User: The target is the Knr4/Smi1-like domain-containing protein from Pseudoduganella lutea.

Target sequence: MPNDMKFSSPDRKITESDINSVEATIGLLFPSVLRRQYLQSNGGVPEPYVYEDACIDTVVCEFIPIISDRGRCTAVSMYQNLVLDKGIVFLSYFPFAIDGGGDYFFADCSTEIAEVSFFSGELRSLIPLSIGISEFWMKLKPE

Starting minibinder: SAEELASRIKIFPLGGGLGYLKFRGKFYIFDFGDLDSVRPLPRRLVRSMSRTEVEVSPSVKRTVFRRIMEIINA

Co-folded model of the target and the binder:
């Protein structure tokens, strides 16, 4: 079960240098677990895809690429908009995935495990999932 | 407030004149040509859909929100 996650339709493959440039651009360092994710897959549609716990029941629509050759919005542009411009979360929070309803999952880059939180646009509040990004991946299940 | 909640709705295109959204952990689908067509959408059908919200008038959001509340309160 763990590590059986697959991503379809990722954006172009990226390098350590690409990630270093992103970090310099946004002023945020990725924890190694998140950096490894981007090296393995620059975004993509996850399988399995359902996230369900006591507080949240949703589908993960996409892991968001940090660099795109296809003219798509990137996690960098979303960080600049949501975090730097609108300030909906603390500066250490990076948006790495979007659910089926347009709400974002954030990784707290000030933590080694990249603790995951979900921002509910309906509630206008951040809901901590109290798990790191590796455990988040393992908790995704099929429908 | 109801107006405030309605304003927070994000509507996404699905093709064929259809839109969809999430409210209170549930998904709904509707025809832009018939806003009374709002109905539940099983989450298993919500996959690789657009991440780009459709800009709609406040009146569209209010109508869709009202219909959702009617479904919830039924």

Reply: Every structure and binding effect described here is a computational prediction, not a measurement.

User: The first step is G19→A in the binder's second strand, where the glycine has no steady target contact. Would it hurt the binder's grip?

Reply: No, it is predicted to improve it, so this becomes the current lead. A19 makes no steady contact either, but the binder's Y20 and R47 gain hydrogen bonds to the target backbone at G100 and P46, while its R51 loses a salt bridge to E62. Alanine is less flexible than glycine and may steady the strand.

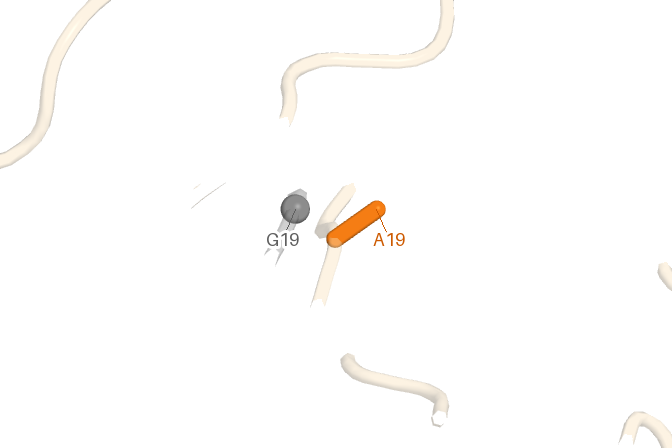
G19→A has no target residue close enough to draw; close-ups show old side chains in gray, new ones in orange and target residues in blue. Throughout, dashed lines are the polar contacts of just the one model drawn; only those that persist from model to model count as bonds in the text.

User: How would binding shift with K10→H, F12→Y, F23→N and R47→K? On the target, K10 bonds to G102 and D103, F12 rests on G101, F23 lies against E122, and R47 engages P46, E47 and Y49.

Reply: It would likely weaken sharply, and no reliable complex is predicted. Several polar and aromatic contacts are disturbed at once, so no single substitution can be blamed.

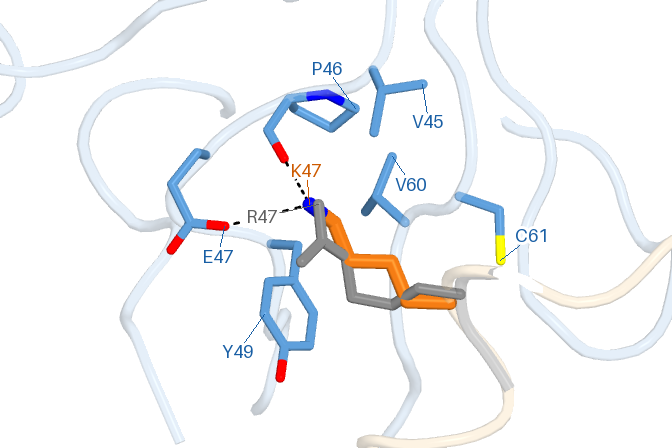
R47→K is shown with target residues including P46, E47 and Y49.

User: Do G15→P, G25→N, F27→Y and V38→A push affinity up or down? Loop residue G25 grazes the target's D57, and F27, in the third strand, lies against its V59 and G100. The others have no steady contact.

Reply: Up, by prediction, and all four enter the current lead. N25 hydrogen-bonds to the target backbone at C55 and D57, and Y27 to the target's T58, while P15 and A38 stay off the interface. The added polar groups may help, but the credit cannot be divided.

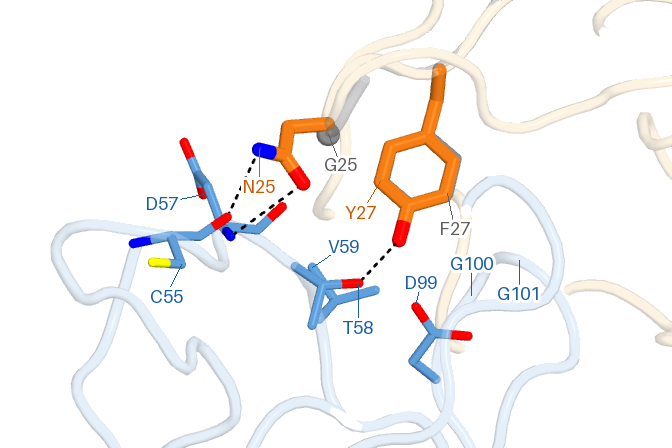
F27→Y and G25→N appear with target residues including C55, D57, T58 and G100.

User: L14, in the binder's first strand, has no steady target contact. Which binds more tightly, the L14→Q variant or the current lead?

Reply: Neither; their predicted binding looks equivalent, so L14 stays. Q14 is also off the interface. The binder's N25 loses its backbone hydrogen bonds here, which suggests they are not essential.

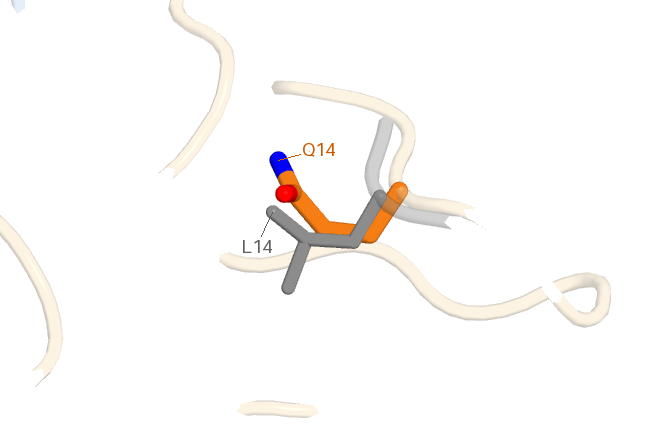
L14→Q is shown with no target residue near enough to draw.

User: Would S57→P, at a binder loop position with no steady target contact, hurt the grip?

Reply: No, predicted binding holds steady, and S57 is kept. The proline stays clear of the target, and the loop apparently tolerates its rigidity.

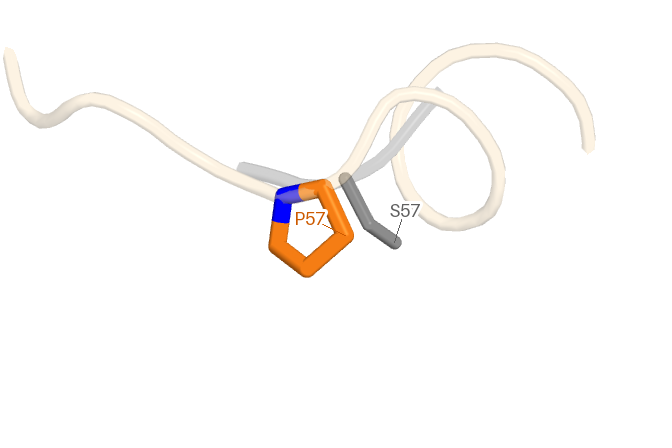
S57→P appears without target residues, as none lies close enough.

User: How would binding shift with L5→K, R43→T, V46→W and R47→E? L5 brushes the target's E122. From the second helix, R43 lies on the target's V50 and V59 and pairs with D57 and E143, V46 touches G100, and R47 engages P46, E47 and Y49.

Reply: It would probably weaken greatly, with no trustworthy pose emerging. Removing positive charges that face acidic residues, and reversing one, is a plausible cause, though the bulky tryptophan could also interfere.

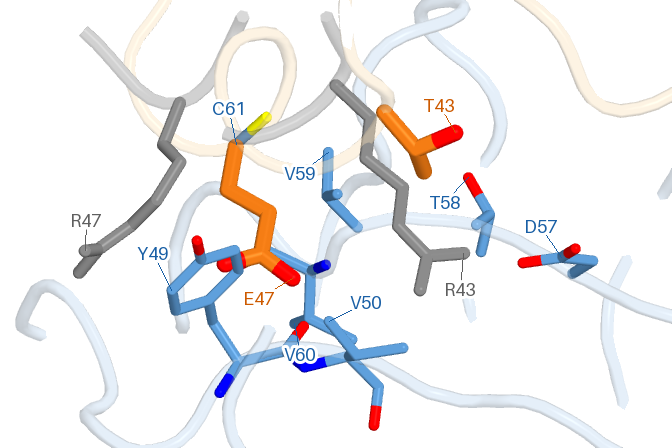
R43→T and R47→E are overlaid on the current lead's pose, near target residues including Y49, V50, D57 and V59.

User: Y27 hydrogen-bonds to the target's T58 and rests on its G100. Does Y27→H move affinity up or down?

Reply: Down, in the prediction. H27 still touches the target's G100 and bonds to its backbone, but the T58 bond goes, as do backbone bonds made by the binder's Y20 and N25. A smaller, more polar ring may cover this patch less well.

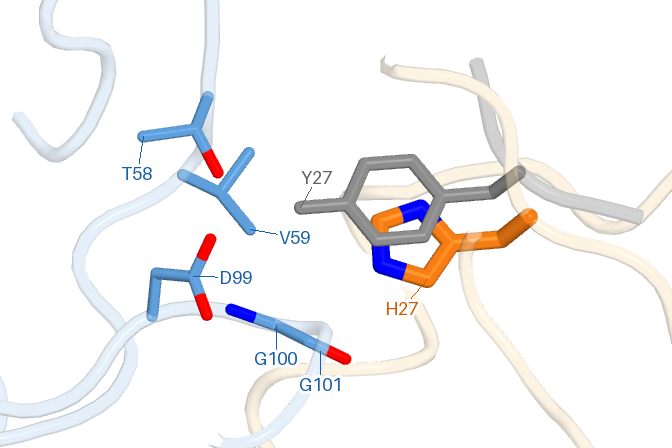
Y27→H is shown with target residues including T58, V59 and G100.

User: The binder's loop residue R51 sits against the target's C61. Which binds more tightly, the R51→F variant or the current lead?

Reply: The current lead, by a wide predicted margin. F51 leaves the target's C61 and only skims D99 and G100. A rigid, neutral ring may suit this acidic neighborhood less than a flexible, positive chain does.

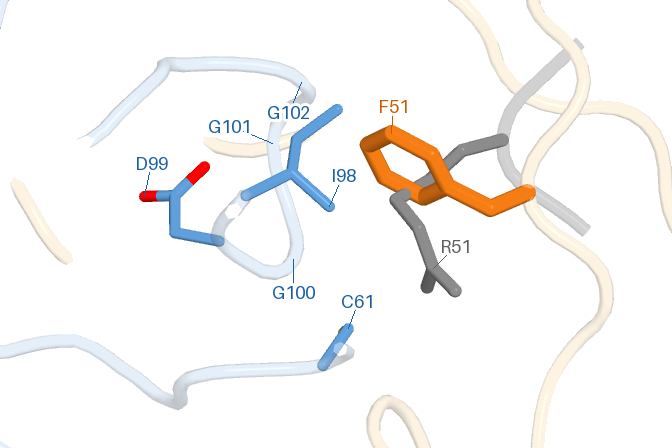
R51→F appears with target residues including C61, D99 and G100.

User: Would Y27→L, replacing the tyrosine that meets the target's T58 and G100, hurt the grip?

Reply: Yes, predicted binding weakens severely, and the binder finds no convincing placement. Hydrophobicity alone seems insufficient. Glycine leaves the target's backbone exposed, and a flat ring may lie on it better than branched leucine can.

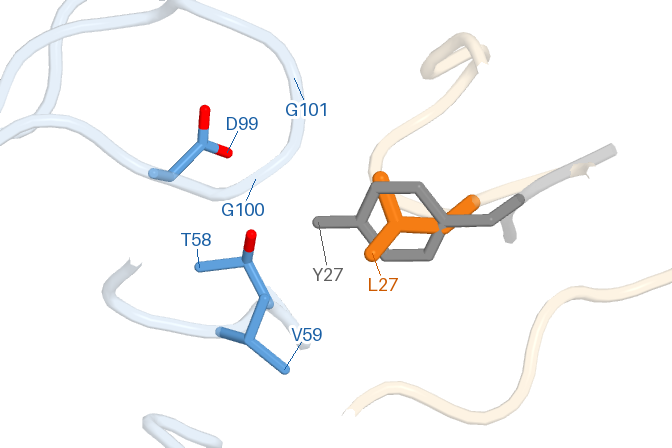
Y27→L is shown with target residues including T58, V59 and G100.

User: How would binding shift with R8→Y, K10→L, Y27→K and R51→K? On the target, R8 bonds to the E122 backbone and touches R124, K10 holds G102 and D103, Y27 meets T58 and G100, and R51 meets C61.

Reply: It would likely fall steeply, with no dependable complex modelled. Losing the ring at binder position 27 might be enough, given the leucine result, but the other substitutions may contribute.

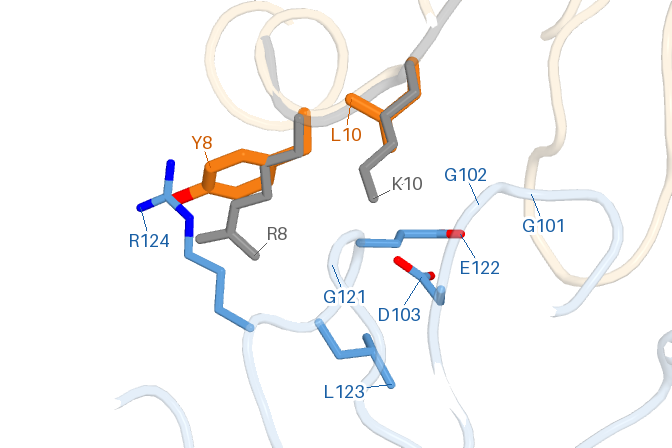
R8→Y and K10→L are laid onto the current lead's pose, near target residues including G102, D103, E122 and R124.

User: Do F12→I, Y27→F, R43→L and R51→K push affinity up or down? F12 touches the target's G101, Y27 its T58 and G100, R43 its V50, V59, D57 and E143, and R51 its C61.

Reply: Far down, as modelled. All four new residues still touch the target, but F27 cannot hydrogen-bond to its T58, and L43 loses V50 and the salt bridges to D57 and E143. The missing charge is a reasonable suspect, though this step does not isolate it.

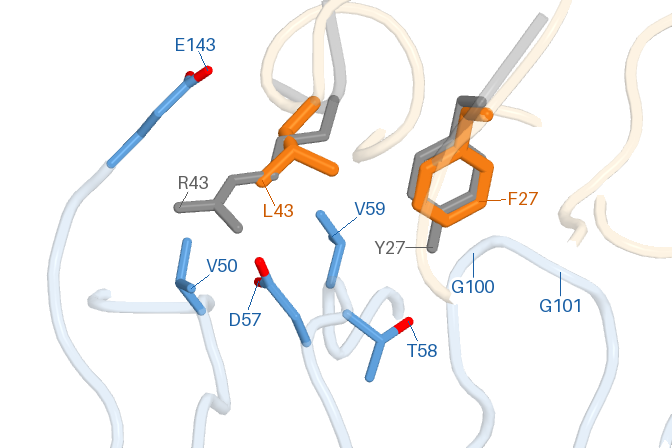
R43→L and Y27→F appear with target residues including D57, V59, G100 and E143.

User: Compare a variant carrying L5→A, Y20→W, F23→Y and N25→L with the current lead. L5 grazes the target's E122 and F23 rests on it, while Y20 bonds to the target backbone at G100, and N25 at C55 and D57. Which binds more tightly?

Reply: The current lead is predicted to bind far better, and the variant has no credible pose. Leucine's side chain cannot hydrogen-bond and tryptophan needs more room, but the cause remains unresolved.

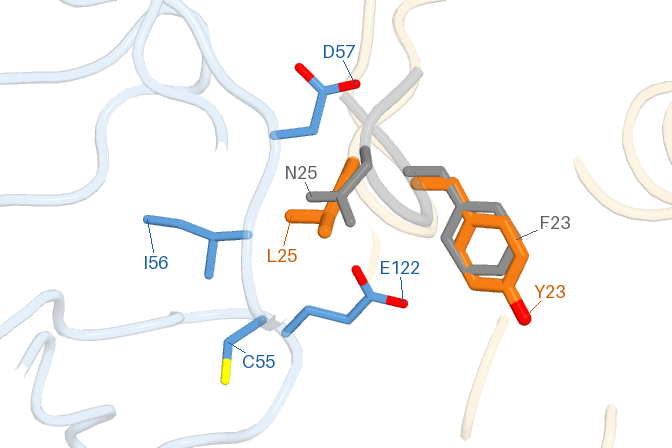
N25→L and F23→Y are shown with target residues C55, I56, D57 and E122.

User: Would S7→W, R43→H, V46→Y and R47→F hurt the grip? S7 has no steady contact, R43 pairs with the target's D57 and E143, V46 touches its G100, and R47 engages its P46, E47 and Y49.

Reply: Yes, a large loss is predicted. H43, Y46 and F47 all reach the target's V59, and W7 stays off the interface, but the second helix loses its salt bridges. Aromatic contact apparently fails to make up for charge pairing in this combination.

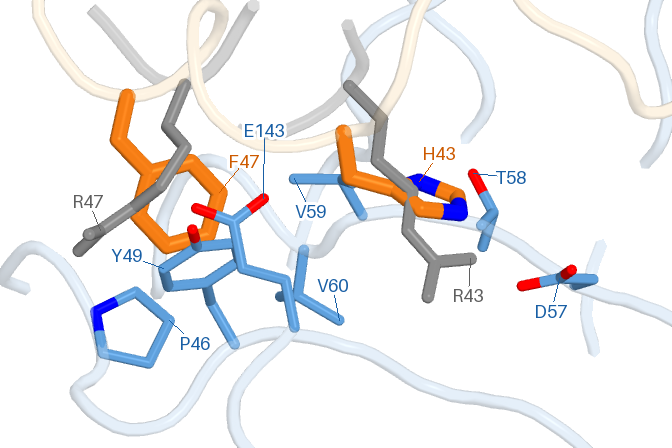
R43→H and R47→F appear with target residues including Y49, D57, V59 and E143.

User: How would binding shift with R51→I, replacing the arginine that touches the target's C61?

Reply: It would likely weaken, though less than with phenylalanine. I51 keeps the target's C61 and adds I98, so more hydrophobic contact is not enough. Both replacements remove a positive charge near the target's E62, which may matter even though the current lead shows no salt bridge there.

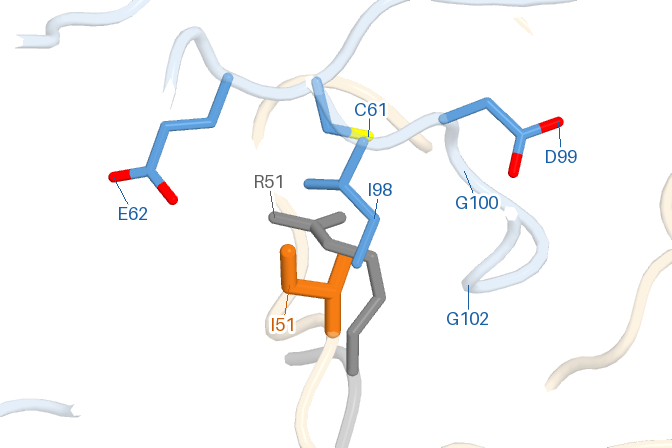
R51→I is shown with target residues including C61, E62 and I98.

User: Do R43→K, S50→P and F65→L push affinity up or down? R43 lies on the target's V50 and V59 and pairs with its D57 and E143. S50, in a loop, and F65, in the third helix, have no steady contact.

Reply: Up, according to the prediction, and all three join the current lead. K43 keeps the target's valines and the D57 salt bridge, while its backbone now hydrogen-bonds to E143 in place of that salt bridge. The binder's Y27 also gains a bond to the target's V59 backbone. Lysine preserves a long, positive side chain, but P50 and L65 could be helping indirectly through the fold.

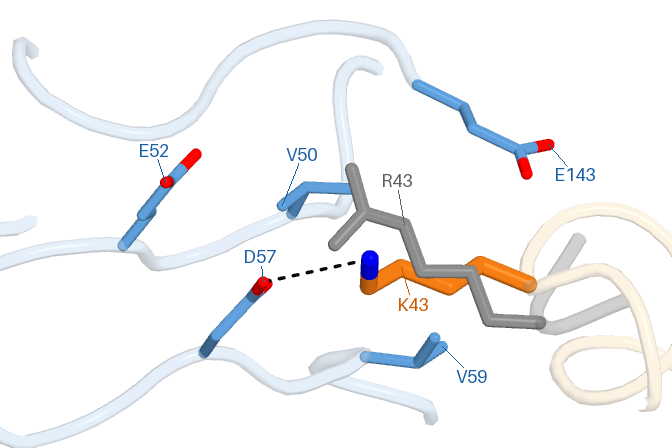
R43→K appears with target residues including V50, D57, V59 and E143.

User: Y27 now hydrogen-bonds to the target's T58, V59 and G100, and rests on the latter two. Which binds more tightly, the Y27→F variant or the current lead?

Reply: Neither; they are predicted to be about equal, so Y27 stays. F27 loses the hydrogen bonds but still covers the target's V59 and G100. Together with the histidine and leucine results, this suggests the six-membered ring matters more than the hydroxyl.

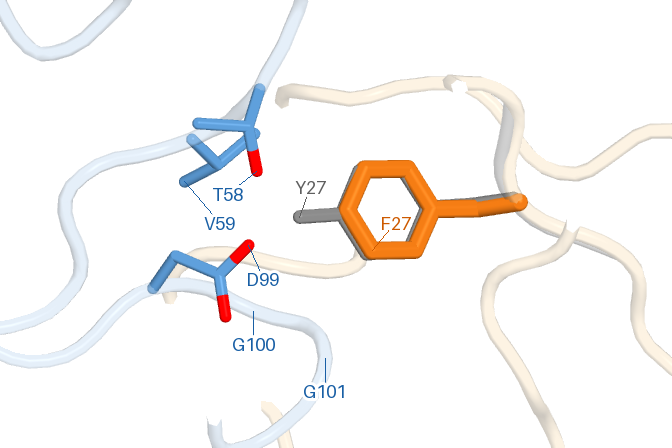
Y27→F is shown with target residues including T58, V59 and G100.

User: Would E4→D, Y27→T and R44→W hurt the grip? E4 brushes the target's R124, Y27 spans its T58, V59 and G100, and the backbone of R44 bonds to its E143.

Reply: Yes, predicted binding drops heavily, and no reliable pose remains. That fits a need for the ring at binder position 27, although the other substitutions may share the blame.

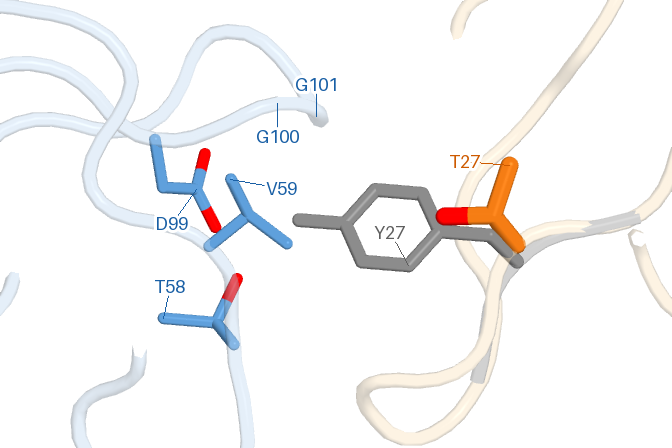
Y27→T is overlaid on the current lead's pose, near target residues including T58, V59 and G100.

User: Which design is best overall, and what does this target want from a binder?

Reply: The best carries G15→P, G19→A, G25→N, F27→Y, V38→A, R43→K, S50→P and F65→L. It is predicted to bind far better than the start, with a confidently modelled interface.

Final sequence: SAEELASRIKIFPLPGGLAYLKFRNKYYIFDFGDLDSARPLPKRLVRSMPRTEVEVSPSVKRTVLRRIMEIINA

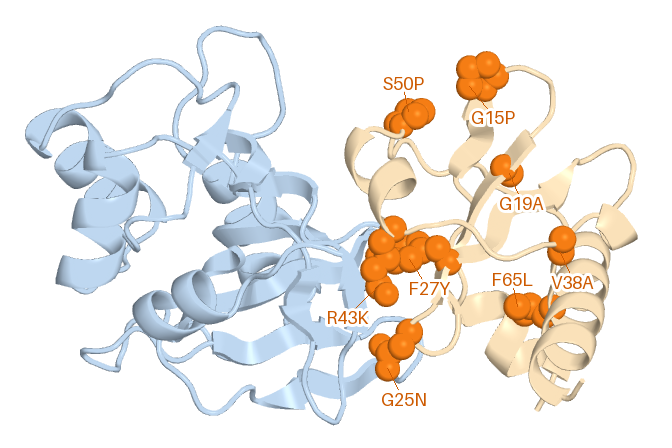
The final complex shows the target in pale blue, the binder in pale orange and side chains that differ from the start as orange spheres.

The predictions favor tyrosine or phenylalanine at binder position 27, lying over the target's V59 and G100, and long, positive side chains facing its acidic residues. The binder's K43 pairs with D57 while covering V50 and V59, its R47 pairs with E47, its R51 with E62, and its K22 with D99 and D103. Of these basic residues, only R51 is tested alone, and K22 is never varied.

The modelled interface also uses the binder's R8, K10 and N25 to hydrogen-bond to the target backbone, and its F12 and F23 to cover the target's G101 and E122, though their individual worth is unresolved. Away from the interface, alanine is favored over glycine at binder position 19.

The predictions argue against histidine or leucine at binder position 27, phenylalanine or isoleucine at 51, and combinations that strip positive charge from 43 and 47.